# Side-chain replacements in a minibinder against a Paracoccaceae Hint domain-containing protein

Target, a Hint domain-containing protein from Paracoccaceae: MREVPRTPCFTAGTMIATDRGSIRIEDLRVGDRVLTRDRGYRPIRWIGARRFDCDALVEHPELRPILIPAGALGQGVPATDLIVSPQHRILLSGNAAKQLSDETEILVAAVDAMQAIGARRADLDEVVYYHILFDGHEIILSNGCWSESFHPCRDAIAGLHDAQRQEILAIFPELANPAFADKFSPARLCWTPSNMRHETGKAA

Starting minibinder, 75 residues: QRRFSDEDFRGILAVVLEHVKNYPNFTPDSAVQIFPGDYDPDELRGVLARMEDLSPEQRQFLEDAVRKLREEQQQ

The modeled site comprised strands and loops of the target. The binder's first helix lay against target Ser22, Arg33, Gly40, Tyr41 and Gly144, and its second helix against target Gln75, Val77, Leu141 and Trp146. Binder loops reached target Arg37, Asp38, Ala79 and Thr80.

All structures and binding outcomes described here were computed, and none was measured experimentally. Each mutant was made from and compared with the reference, meaning the best design up to that point. Residues belong to the binder unless labeled as the target's.

## 1. p.Gln1Lys + p.Tyr23Met

Both replacements lay in loops, where Gln1 had no stable target contact and Tyr23 rested on target Ala79 and Thr80. For this mutant, predicted binding deteriorated. Lys1 remained unengaged, Met23 met target Gly76 and Ala79 but not Thr80, and Asp8 gained a hydrogen bond to the target Tyr41 backbone. A flat aromatic ring may cover this target loop better than a flexible thioether, although the replacement at position 23 was not tested alone.

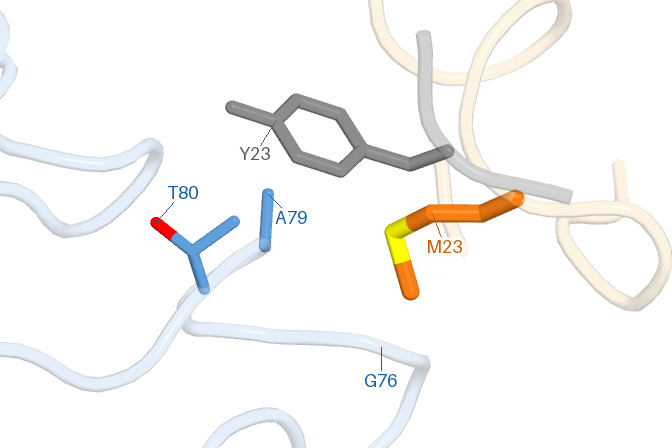
Close-up of p.Tyr23Met, with the old side chain in gray, the new one in orange, and target Gly76, Ala79 and Thr80 in blue. The close-ups each come from a single predicted structure, whose polar contacts are dashed; the description keeps to bonds found in a majority of the models.

## 2. p.Arg2Pro + p.Phe4Tyr

In the N-terminal loop, Arg2 made no lasting contact, while Phe4 lay against target Asp38. When the pair of replacements was modeled, the complex was destabilized. Pro2 found no partner, and Tyr4 only grazed target Arg37 and Asp38. The added hydroxyl or the backbone restriction imposed by proline may have unseated the ring.

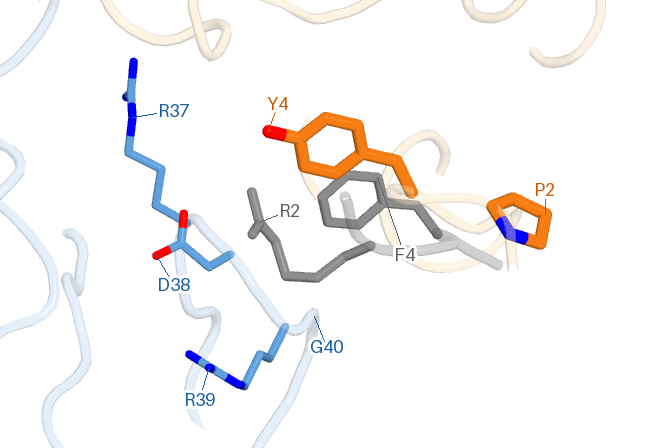
Close-up of p.Arg2Pro + p.Phe4Tyr with target Arg37, Asp38, Arg39 and Gly40.

## 3. p.Glu18Thr + p.Tyr39Glu

Glu18, in the first helix, lay against target Ser22 and hydrogen-bonded to its side chain and backbone. The loop residue Tyr39 brushed target Arg37. The prediction for this mutant was a large regression from the reference. It could not be placed reliably on the target, so new contacts were not assigned. Threonine is probably too short to reproduce the glutamate's hydrogen bonds, but the new charge at position 39 may also have contributed.

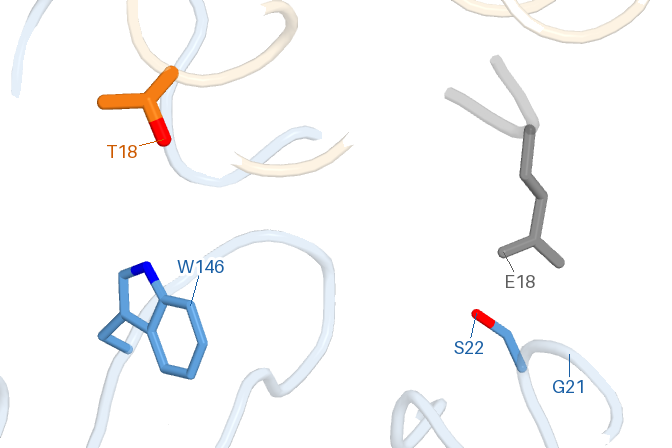
Close-up of p.Glu18Thr, superimposed on the reference pose, with target Gly21, Ser22 and Trp146.

## 4. p.Gly11Ile + p.Gly37Glu

Gly11, in the first helix, made marginal contact with target Tyr41, as did the loop residue Gly37 with target Arg37 and Glu105. The computed effect on binding was strongly detrimental. No dependable binding mode emerged. Isoleucine may have crowded target Tyr41, and glutamate may have been repelled by target Glu105, but the two effects could not be separated.

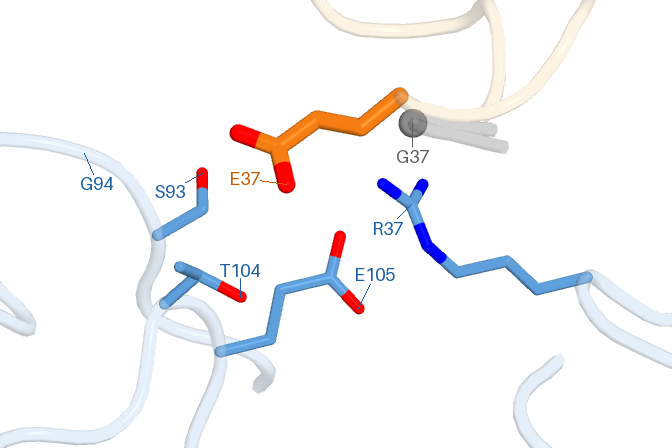
Close-up of p.Gly37Glu with target Arg37, Ser93, Gly94, Thr104 and Glu105.

## 5. p.Glu18Val + p.Asp29Ala

Glu18 was the hydrogen-bonding partner of target Ser22, and Asp29, in the second helix, rested against target Gln75. Compared with the reference, the mutant showed a large loss of predicted affinity. Its position on the target was uncertain. Valine has no side-chain hydrogen-bonding group, and this result, like that of mutant 3, suggested a need for the reach and polarity of Glu18. Both mutants, however, carried a second replacement.

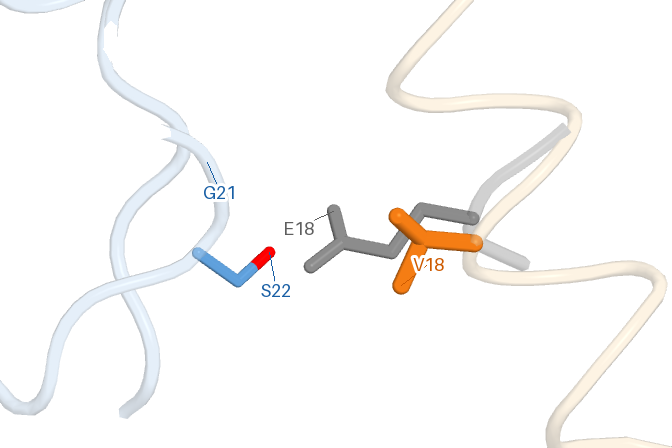
Close-up of p.Glu18Val with target Gly21 and Ser22.

## 6. p.Asp8Glu + p.Gln33Arg

Asp8, in the first helix, sat against target Gly40, and Gln33, in the second, against target Gln75 and Val77. The modeled result was a probable impairment of binding. Glu8 and Arg33 kept the same partners, so the contacts did not explain the decline. One possibility is that a charged group was poorly accommodated beside the nonpolar target Val77.

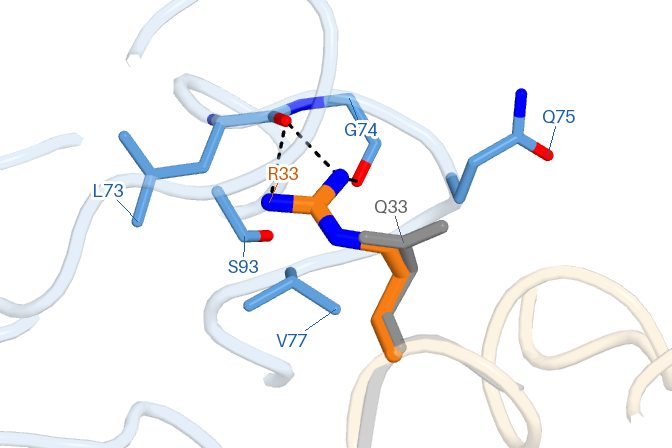
Close-up of p.Gln33Arg with target Leu73, Gly74, Gln75 and Val77.

## 7. p.Asp8Thr + p.Gly11Glu

Asp8 and Gly11 lay about a helical turn apart, the former against target Gly40 and the latter just reaching target Tyr41. For this mutant, predicted binding deteriorated sharply. The model gave no trustworthy arrangement of the complex. Together with mutant 4, this suggested little room for a large side chain at position 11, whether nonpolar or charged, though neither mutant isolated that position.

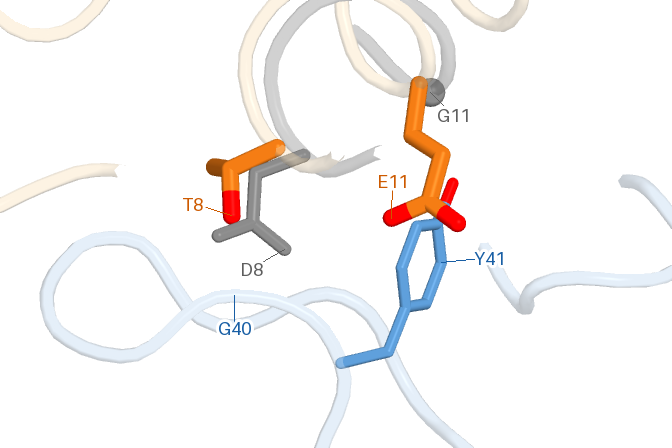
Close-up of p.Asp8Thr + p.Gly11Glu with target Gly40 and Tyr41.

## 8. p.His19Gln + p.Gly37Asp

His19, in the first helix, rested on target Gly144, while Gly37 skimmed target Arg37 and Glu105. When these replacements were modeled, the complex was greatly destabilized. Gln19 made only faint contact with target Ala79 and Gly144. Asp37 formed a salt bridge with target Arg37 but also came close to the negatively charged target Glu105. That repulsion, the loss of the histidine ring, or both may have outweighed the salt bridge.

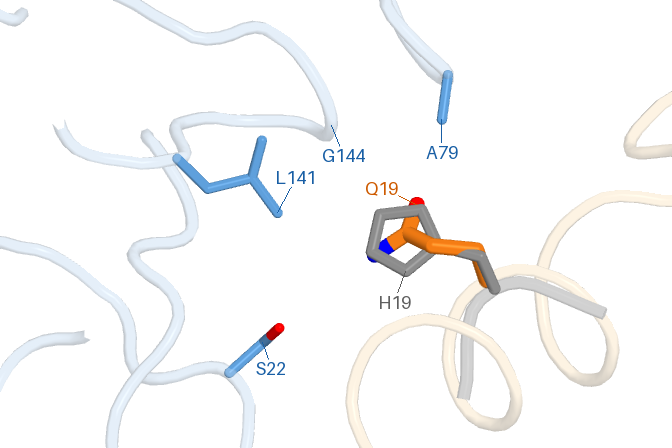
Close-up of p.His19Gln with target Ser22, Ala79, Leu141 and Gly144.

## 9. p.His19Asn + p.Ile34Glu

His19 contacted target Gly144. Ile34, in the second helix, packed against target Leu141, and its backbone hydrogen-bonded to target Trp146. This mutant was computed to be a large regression from the reference. It had no reliable placement from which to read contacts. Burying a carboxylate beside leucine is usually costly, making Glu34 a plausible cause, although a contribution from Asn19 could not be excluded.

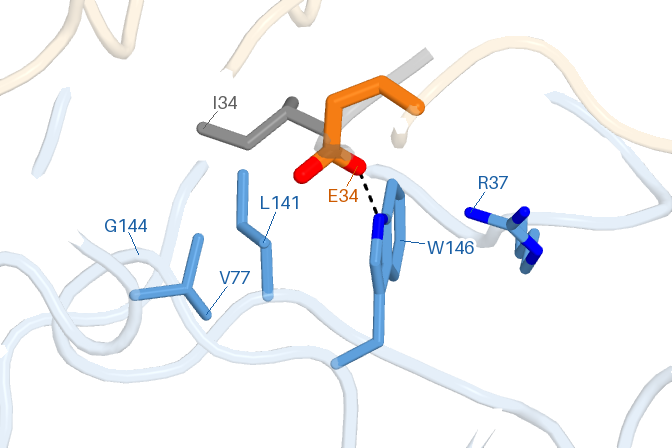
Close-up of p.Ile34Glu with target Arg37, Val77, Leu141, Gly144 and Trp146.

## 10. p.Gln33Met + p.Asp38Ala

Gln33 lay against target Gln75 and Val77, whereas the binder's own Asp38, in a loop, had no persistent contact. The predicted effect on binding was favorable. Met33 retained the glutamine's partners and also reached target Leu73, while Ala38 remained unengaged. A flexible, nonpolar side chain probably suited this leucine and valine patch, although removing the charge at position 38 may have helped indirectly. Both replacements were carried forward in the new reference.

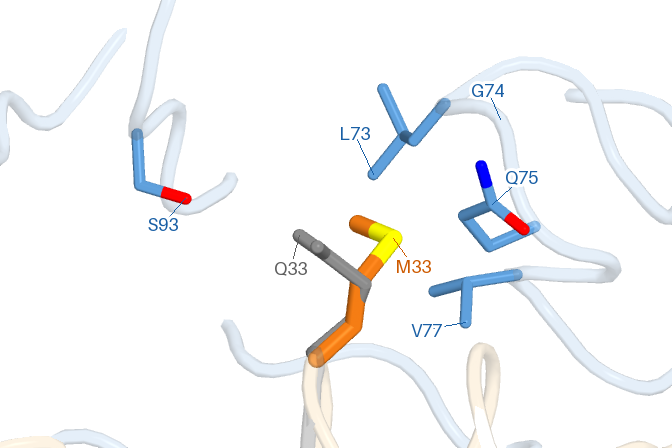
Close-up of p.Gln33Met with target Leu73, Gly74, Gln75 and Val77.

## 11. p.Asp29Phe + p.Met33Asn

Asp29 adjoined target Gln75, and Met33 covered target Leu73, Gln75 and Val77. Compared with the reference, the mutant showed a large loss of predicted affinity. Phe29 still met target Gln75, but Asn33 packed only against target Val77. Backbone hydrogen bonds appeared from Asn33 to target Arg37 and Trp146 and from Gly11 to target Tyr41, while that from Ile34 to target Trp146 disappeared. The new bonds apparently did not offset the lost nonpolar packing, and the bulk of Phe29 may have added to the cost.

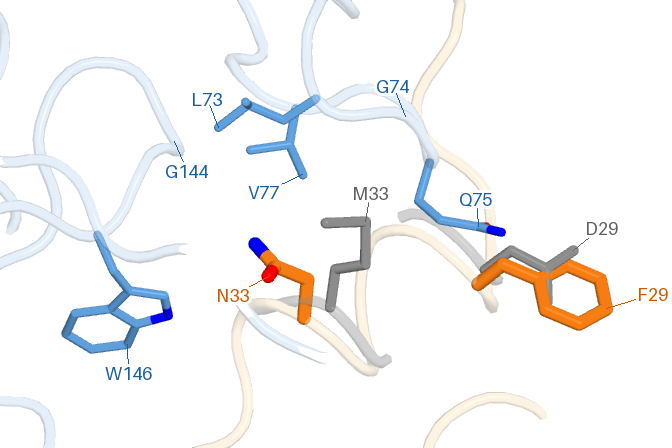
Close-up of p.Asp29Phe + p.Met33Asn with target Leu73, Gln75, Val77 and Trp146.

## 12. p.Val20Phe + p.Gly37Pro

Val20, in the first helix, had no consistent target contact, and Gly37 lightly touched target Arg37. The modeled result was probably a wash, and the reference was retained. Phe20 stayed unengaged, and Pro37 grazed target Arg37 and Glu105. Elsewhere, Phe4 gained contact with target Gly40, Ile12 met target Leu35, and Asp8 hydrogen-bonded to the target Tyr41 backbone. However, Glu18 lost its packing against target Ser22 and its bond to that residue's backbone, and Ile34 lost its packing against target Leu141. These changes may have canceled out.

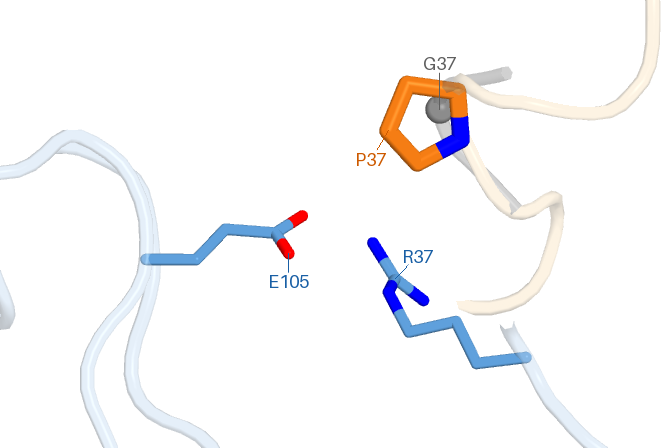
Close-up of p.Gly37Pro with target Arg37 and Glu105.

## 13. p.Val15Thr + p.Gly37Pro

Val15, in the first helix, made only glancing contact with the target strand residues Ala17, Leu35 and Leu141, as Gly37 did with target Arg37. For this mutant, predicted binding improved. Thr15 settled against target Leu35, and Pro37 against target Arg37. Threonine preserves valine's branched shape and may have seated the helix more closely, while proline may have stiffened the loop. Because Pro37 also occurred in the neutral mutant 12, the gain could reflect Thr15, the combination, or the absence of Phe20. Both replacements entered the reference.

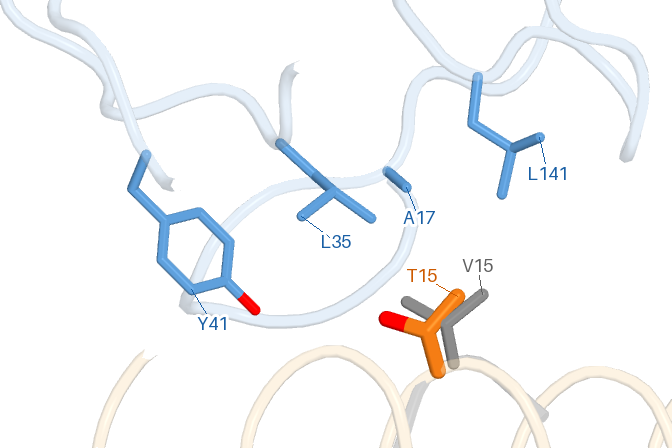
Close-up of p.Val15Thr with target Ala17, Leu35, Tyr41 and Leu141.

## 14. p.His19Gln + p.Pro37His

In the updated reference, His19 loosely bordered target Ser22, Ala79, Leu141 and Gly144, and Pro37 rested on target Arg37. When the replacements were modeled, the complex was strongly destabilized. Gln19 brushed target Ser22, Ala79 and Gly144, and His37 only skimmed target Arg37 and Glu105. Losing proline's packing and rigidity was a plausible cause. However, every mutant that replaced His19 fared far worse, so that residue may have mattered more than its light contacts implied.

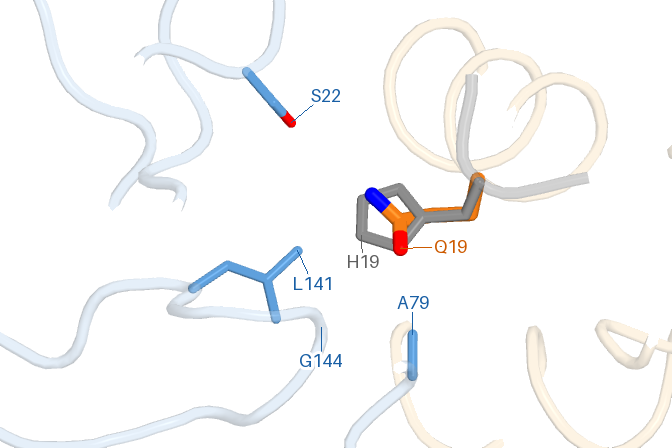
Close-up of p.His19Gln with target Ser22, Ala79, Leu141 and Gly144.

## 15. p.Phe4Tyr + p.Phe35Trp

Both phenylalanines lay in loops, Phe4 against target Asp38 and Arg39, and Phe35 just within reach of target Arg37. The prediction showed essentially no change from the reference, which was retained. Tyr4 touched target Asp38, Arg39 and Gly40 only lightly, and Trp35 remained marginal to target Arg37. Ile12 gained packing against target Leu35 and a backbone hydrogen bond to target Tyr41, and Pro36 met target Trp146. These gains may have been balanced by the loss of the Glu7 salt bridge to target Arg33 and of the Glu18 contact with target Gly21.

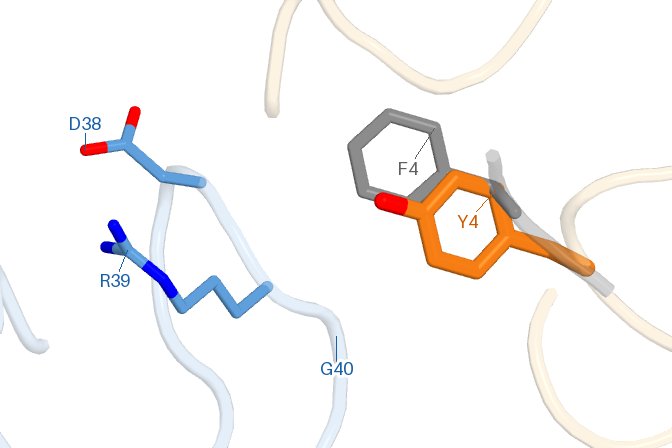
Close-up of p.Phe4Tyr with target Asp38, Arg39 and Gly40.

## Final design and interface preferences

The best design was mutant 13, which carried p.Val15Thr + p.Gln33Met + p.Gly37Pro + p.Asp38Ala relative to the start. Its predicted binding was far better than that of the starting minibinder, and its interface was modeled with confidence.

Final sequence: QRRFSDEDFRGILATVLEHVKNYPNFTPDSAVMIFPPAYDPDELRGVLARMEDLSPEQRQFLEDAVRKLREEQQQ

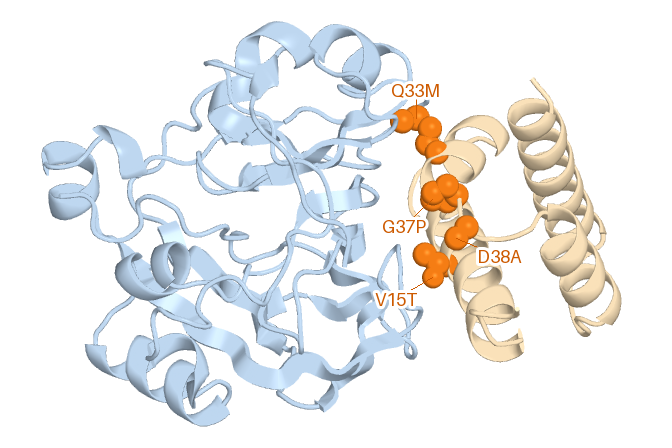
The whole final complex, with the target in pale blue, the binder in pale orange, and the side chains that differ from the start as orange spheres.

The predictions favored nonpolar side chains on the second helix: Met33 against target Leu73, Gln75 and Val77, and Ile34 against target Leu141, with its backbone bonded to target Trp146. Nearby, Asp29 and Ser30 engaged target Gln75. On the first helix, they favored a small branched residue, Thr15, against target Leu35, and long acidic side chains for polar contacts, with Glu18 hydrogen-bonded to target Ser22 and Glu7 paired with target Arg33 despite the nearby target Asp19. In the loops they favored rings: Phe4 on target Asp38 and Arg39, Tyr23 on target Ala79 and Thr80, and Pro36 and Pro37 on target Arg37.

The predictions disfavored mutants with large side chains at position 11, short ones at 18, replacements of His19 or Asp29, arginine or asparagine at 33, or acidic residues at 34 or 37. Tyrosine at position 4 brought no evident benefit. Since all replacements were made in pairs, each preference at an individual position remains an inference.